Biochemist: The target is the RCK C-terminal domain of BT_1229, an uncharacterized transporter from Bacteroides thetaiotaomicron.

Its sequence is: KEDIDWNAIDSELISQRIVVTRPELNGKKLGSLRLRNHYGINISRVYRSGVQLLATPELILQLGDRLTVVGEAAAIQNVEKVLGN

The starting minibinder is: MELTKKQIFQIAFKEYVRLLREGKKTDSDELMFAINQAFNGTLSASGITEEELEKFEEELAKQ

Modelled complex:
């Protein structure tokens, strides 16, 4: 019998996709936004035109990038305001 | 008996969250990148497609 109840996963953190739609973000380094520090979220994956890109601090964002964001629901709502969706 | 892809996602995501919380103590970009790669690597090695992953993430967010 499993001692870990995987159905009771802590609901504090979720994963949600946000599309970069703010024009001022085009051409900015992902790390320059300091999203972890400012919003308490983490970017786990980035997709561009169906291809997965590495979510490094050096990644240069483009309009239309699909970011997978991990964090509390409220934090994700806050970061949506600065990324677009 | 093998785990389903959904079960693999759930286990991997829970571990990913644990590592993210531990990693915030250090505030290291290299550590955060490694944590991301371990998570993404587990999903890829398990054959979870982008479409399946999107579905699992949506289900997670509806809790």
């Amino acid at each position: 019998k499993e001692d870990i109840d995987w159905n009771a996963i802590d609901s504090e953190l979720i994963s949600q996709r946000i599309v970069v739609t703010r024009p001022e973000l085009n051409g900015k380094k992902l790390g320059s936004l300091r999203l972890r520090n400012h919003y308490g979220i983490n970017i786990s994956r980035v997709y561009r035109s169906g291809v997965q890109l590495l979510a490094t601090p050096e990644l240069i964002l483009q309009l239309g990038d699909r970011l997978t964001v991990v964090g509390e629901a409220a934090a994700i709502q806050n970061v949506e305001k600065v990324l677009g969706n | 008996m093998e785990l389903t892809k959904k079960q693999i996602f759930q286990i991997a995501f829970k571990e990913y969250v644990r590592l993210l919380r531990e990693g915030k103590k250090t505030d290291s970009d290299e550590l955060m990148f490694a944590i991301n790669q371990a998570f993404n690597g587990t999903l890829s090695a398990s054959g979870i497609t982008e479409e399946e992953l999107e579905k699992f993430e949506e289900e997670l967010a509806k809790q």

Structural biologist: The structures and binding effects here are all computed, so treat them as plausible guesses rather than measurements.

Biochemist: What does K24→M do in the binder's first helix?

Structural biologist: Predicted binding is improved, and this becomes the running best. Lysine only grazes target R36, whereas methionine rests against both R36 and W6. A neutral, greasy chain probably fits better beside that arginine than another positive charge.

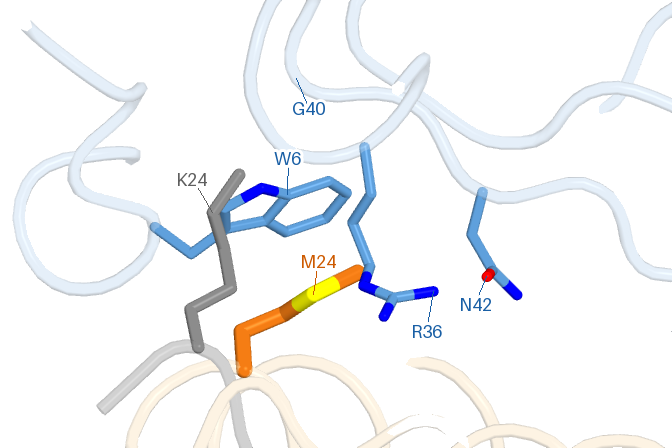
K24→M near target W6, R36, G40 and N42, with the old side chain gray, the new one orange and target residues blue. Only one of the repeated predictions is pictured each time, with dashes for its possible hydrogen bonds; only those that persist from model to model count as bonds in the text.

Biochemist: And D27→N, in the following loop?

Structural biologist: Predicted binding is essentially unchanged, so aspartate stays. Its salt bridge to target R36 and hydrogen bond to N37 give way to a hydrogen bond with R36, suggesting that the charge is dispensable.

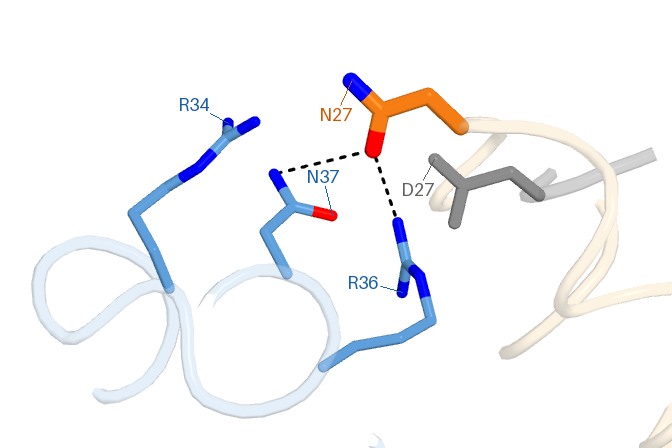
D27→N near target R34, R36 and N37.

Biochemist: What about E57→K in the third helix?

Structural biologist: It ranks far worse. Glutamate hydrogen-bonds to target S15 and pairs with R17 and R45. The mutant cannot be placed reliably on the target, so repulsion between lysine and those arginines is only a likely explanation.

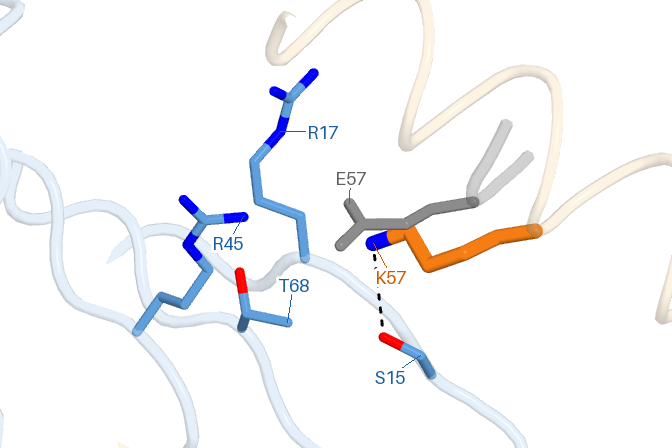
E57→K with target S15, R17, R45 and T68.

Biochemist: How does F13→K/N36→T fare, across the first and second helices?

Structural biologist: Predicted binding is greatly reduced. Phenylalanine covers target L13, I14, S15 and V70, while lysine offers just a hydrogen bond to S15. Threonine keeps asparagine's hydrogen bond to target N42 but loses the one to the I43 backbone. Either mutation, or both, could be responsible.

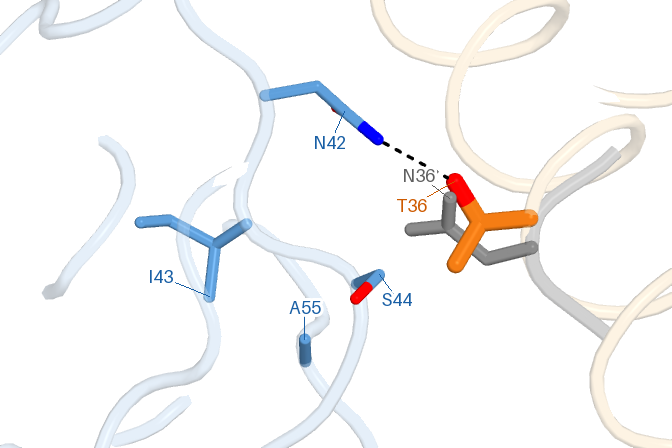
N36→T beside target N42, I43, S44 and A55.

Biochemist: And L20→I/M24→K in the first helix?

Structural biologist: This pair ranks worse. Isoleucine retains leucine's contact with target N42 but misses V70, and lysine gives up methionine's packing against target W6 and R36. Undoing the earlier gain probably contributes, so isoleucine's own effect is unclear.

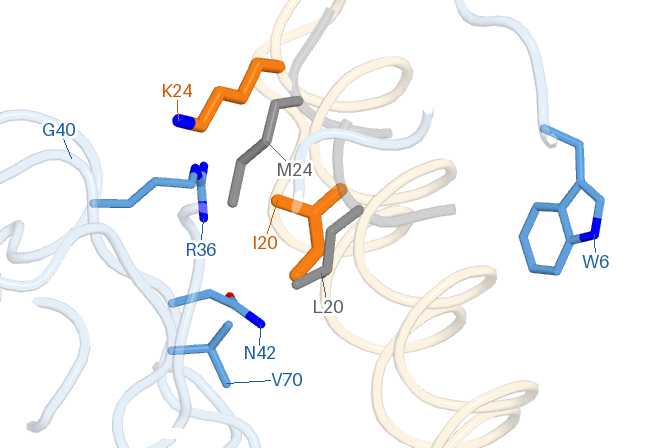
L20→I/M24→K with target W6, R36, G40, N42 and V70.

Biochemist: What happens with N36→L/L43→R in the second helix?

Structural biologist: It is predicted to be very damaging, and no dependable bound arrangement emerges. Leucine's side chain cannot make asparagine's hydrogen bonds, and arginine adds positive charge where binder L43 brushes target R45. Both are plausible liabilities.

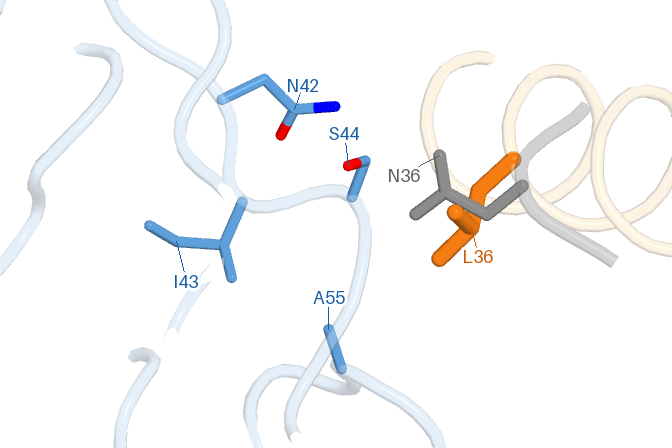
N36→L with target N42, I43, S44 and A55.

Biochemist: And N40→D, in the same helix?

Structural biologist: Predicted binding is reduced. Aspartate gains a salt bridge to target R45 and a hydrogen bond to Q52, but loses asparagine's bond to the S44 backbone. Binder E57 also loses its pairing with R45, so the new bridge may merely displace an existing one.

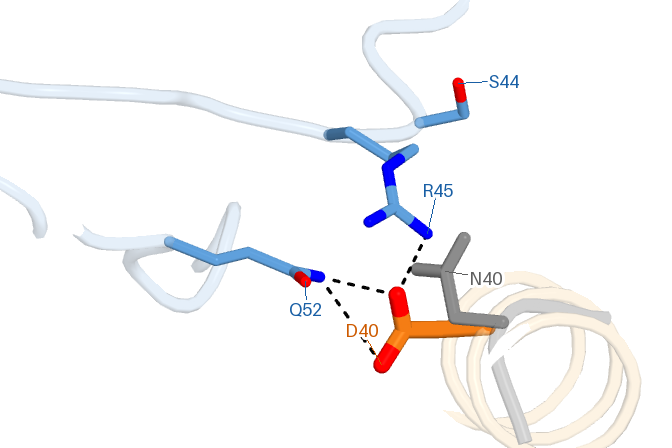
N40→D near target S44, R45 and Q52.

Biochemist: What does N36→H do alone?

Structural biologist: It ranks far worse. Histidine leans on target N42 without asparagine's hydrogen bonds to that residue and the I43 backbone, and binder Y16 loses its own bond to N42. The bulkier ring seems to disrupt a closely fitted polar network.

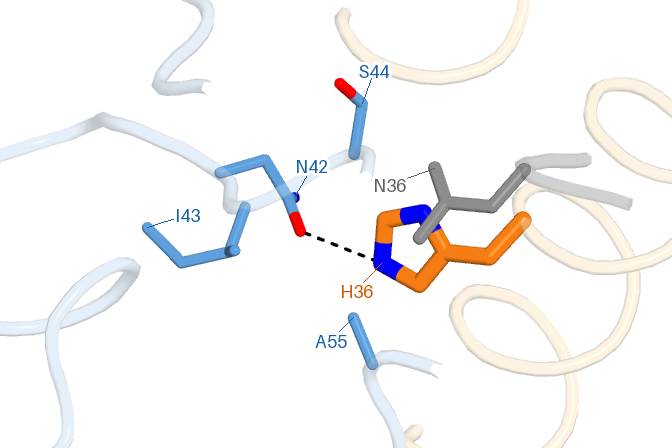
N36→H beside target N42, I43, S44 and A55.

Biochemist: How about R21→M in the first helix?

Structural biologist: It is predicted to be tolerated, but isn't kept. Arginine's hydrogen bonds to the target backbone at I9 and S11 are exchanged for nonpolar contact with I9 and L13, apparently an even trade.

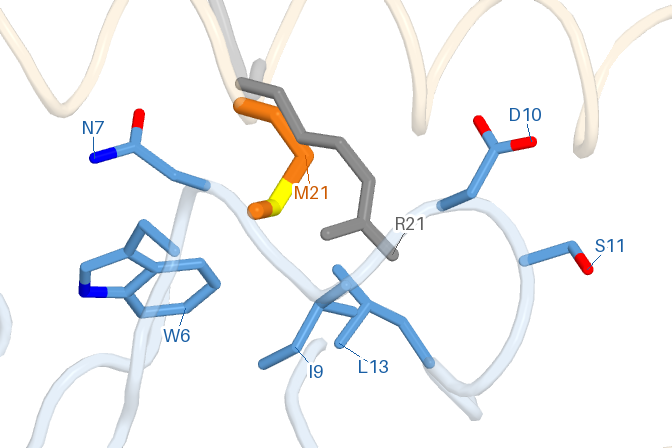
R21→M near target W6, I9, S11 and L13.

Biochemist: And V17→A/L60→Y, in the first and third helices?

Structural biologist: The pair ranks better, and both join M24 in the running best. Alanine still touches target L13, as valine does. Tyrosine swaps leucine's contact with target I14 for packing and a hydrogen bond at E12. That bond may help, but neither mutation is assessed separately.

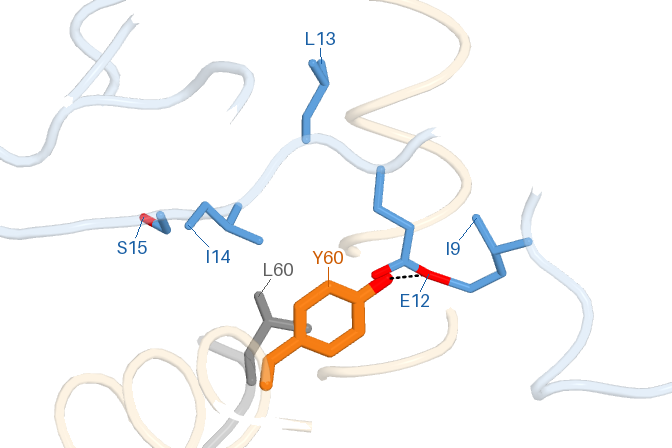
L60→Y near target E12, L13, I14 and S15.

Biochemist: What about M32→Q in the second helix?

Structural biologist: Predicted binding is reduced. Methionine lies against target R36 and N42; glutamine hydrogen-bonds to N42 but leaves R36. The added bond may not repay the lost packing and the cost of taking an amide out of water.

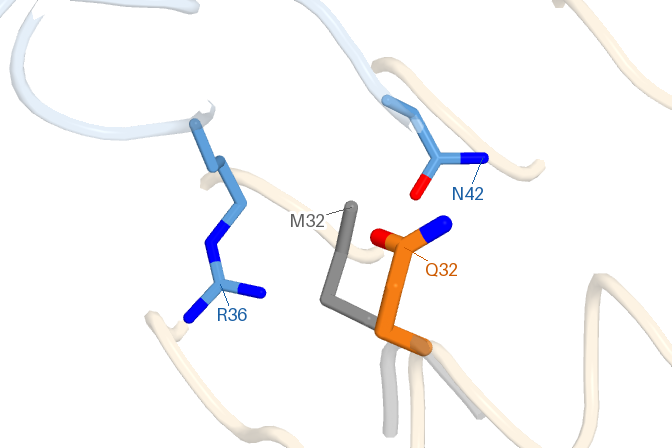
M32→Q with target R36 and N42.

Biochemist: And next door, F33→I?

Structural biologist: It ranks about the same, so phenylalanine remains. The ring touches target L54 and T56, while isoleucine reaches only T56. A smaller hydrophobic side chain appears sufficient.

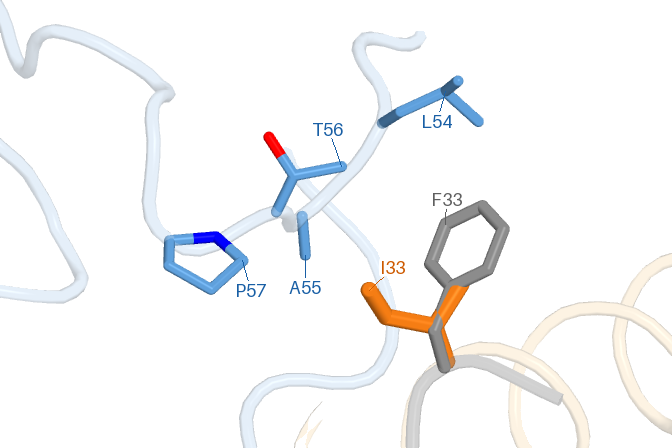
F33→I near target L54, A55, T56 and P57.

Biochemist: How does F33→Y compare with the running best?

Structural biologist: It ranks worse. Tyrosine also keeps target T56 and loses L54, so that loss alone cannot explain the difference from isoleucine. Its hydroxyl may be poorly accommodated, though the contacts don't establish this.

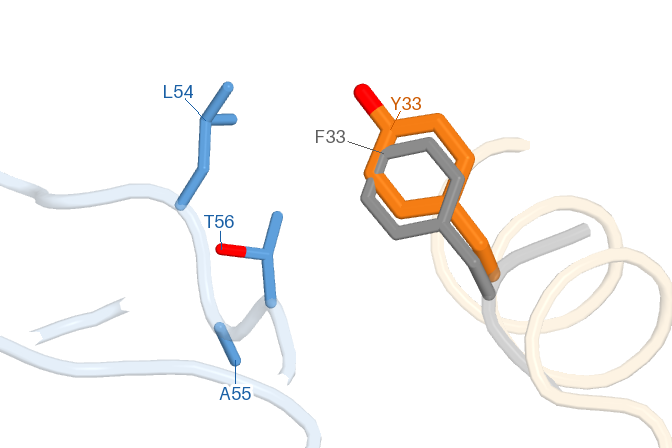
F33→Y near target L54, A55 and T56.

Biochemist: What does Q10→E do in the first helix?

Structural biologist: Predicted binding is about unchanged, and glutamine stays. Neither side chain makes lasting contact with the target, which probably explains the indifference.

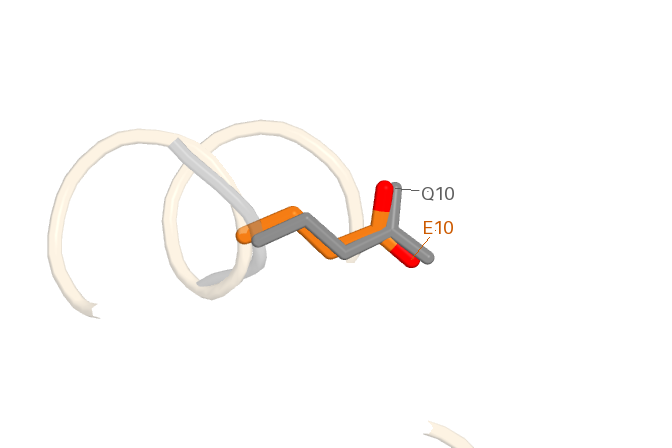
Q10→E, with no target residue close enough to draw.

Biochemist: And M32→I?

Structural biologist: It is predicted to be advantageous and enters the running best. Isoleucine keeps methionine's contact with target R36 while dropping N42. Binder N40 gains a hydrogen bond and binder E50 a salt bridge to target R45, which loses its pairing with binder E57. The compact hydrophobic side chain may let the helices settle differently.

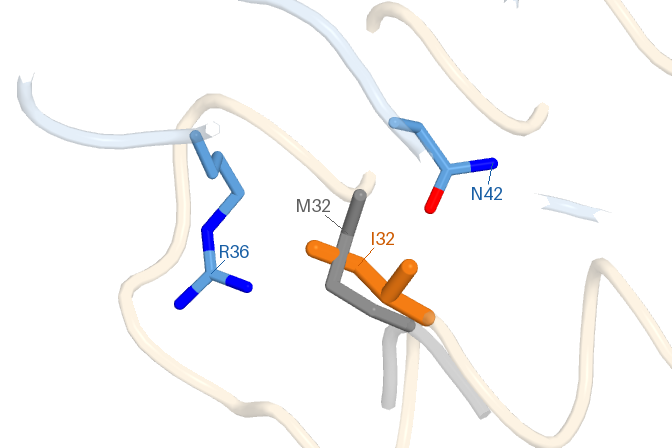
M32→I with target R36 and N42.

Biochemist: What about N36→D?

Structural biologist: This mutant ranks about level and isn't carried forward. Aspartate keeps the hydrogen bond to target N42 and contact with S44, but loses the I43 backbone bond. Given histidine's result, asparagine's size and shape, together with the N42 bond, seem to matter more than that backbone bond.

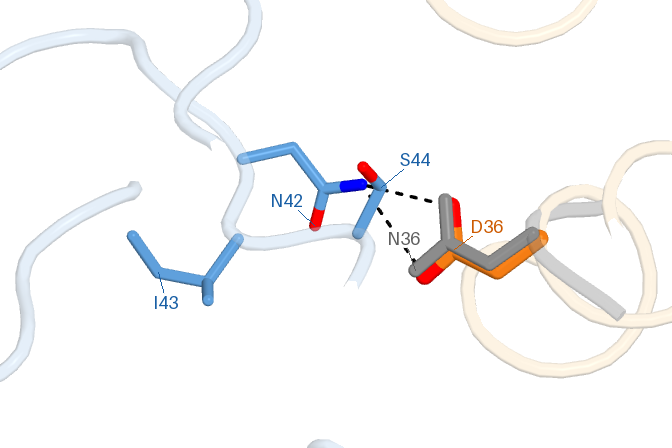
N36→D beside target N42, I43 and S44.

Biochemist: How does F13→M/L53→R fare?

Structural biologist: It is predicted to be damaging. Of the target patch under phenylalanine, methionine reaches only I14. In the third helix, arginine still touches target R45 as leucine does, but brings positive charge close to it and R17. Lost packing and repulsion could each contribute.

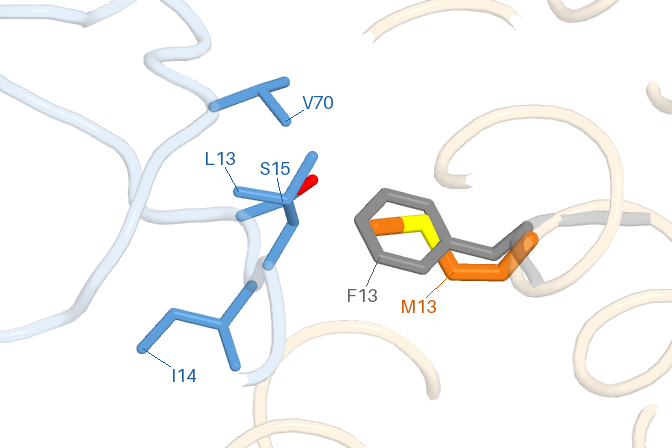
F13→M with target L13, I14, S15 and V70.

Biochemist: And E57→A?

Structural biologist: It is predicted to be tolerated, and the running best stands. Alanine still touches target S15, without glutamate's hydrogen bond there or its salt bridge to R17. The large penalty for lysine therefore probably comes from introducing a long, positive side chain rather than from removing glutamate.

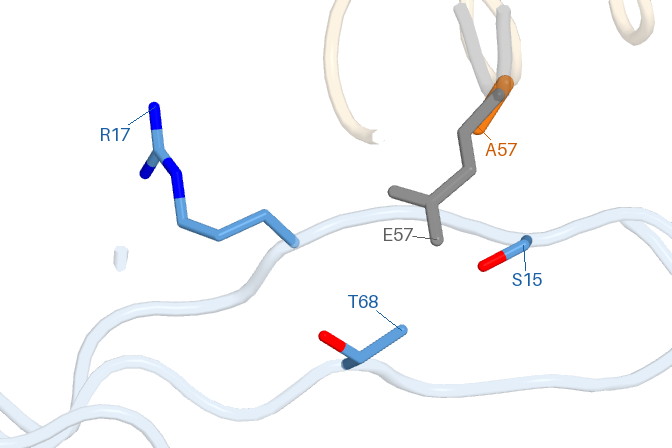
E57→A with target S15, R17 and T68.

Biochemist: Which design comes out best overall?

Structural biologist: The one carrying V17→A/K24→M/M32→I/L60→Y. It ranks far better than the start, and its interface is predicted with confidence.

Its sequence is: MELTKKQIFQIAFKEYARLLREGMKTDSDELIFAINQAFNGTLSASGITEEELEKFEEEYAKQ

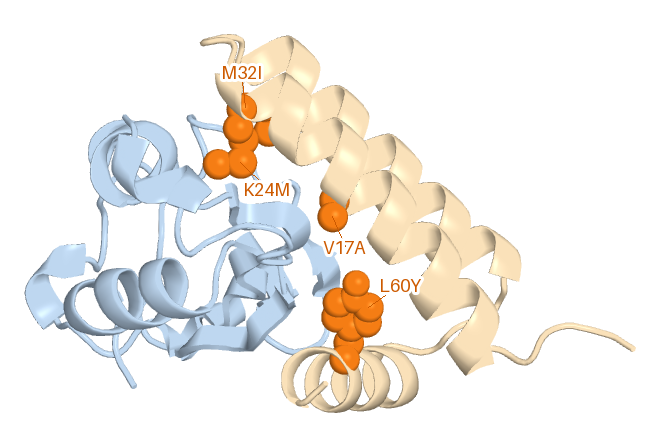
The final complex, with the target pale blue, the binder pale orange and side chains that differ from the start as orange spheres.

Biochemist: So what does this target want from a binder?

Structural biologist: The predictions favor a small polar center surrounded by hydrophobic packing. Against the target strand from N42 to R45, the binder does best with asparagine or aspartate at 36 and asparagine at 40, with its Y16 also bonding to target N42. Histidine at 36 and aspartate at 40 are disfavored.

Around that center, they favor methionine at binder position 24 and isoleucine at 32, both against target R36, and phenylalanine or isoleucine at 33. The more polar alternatives tried at those positions rank worse. Binder F13 over target L13, I14 and V70 looks worth keeping, as does the binder's A17 with Y60, although that evidence comes from paired mutations.

Near target R17 and R45, the predictions favor acidic or neutral side chains on the third helix. Individual salt bridges can be spared, but positive charge is best avoided: every mutant adding it at binder position 43, 53 or 57 has reduced predicted binding, with only 57 changed in isolation.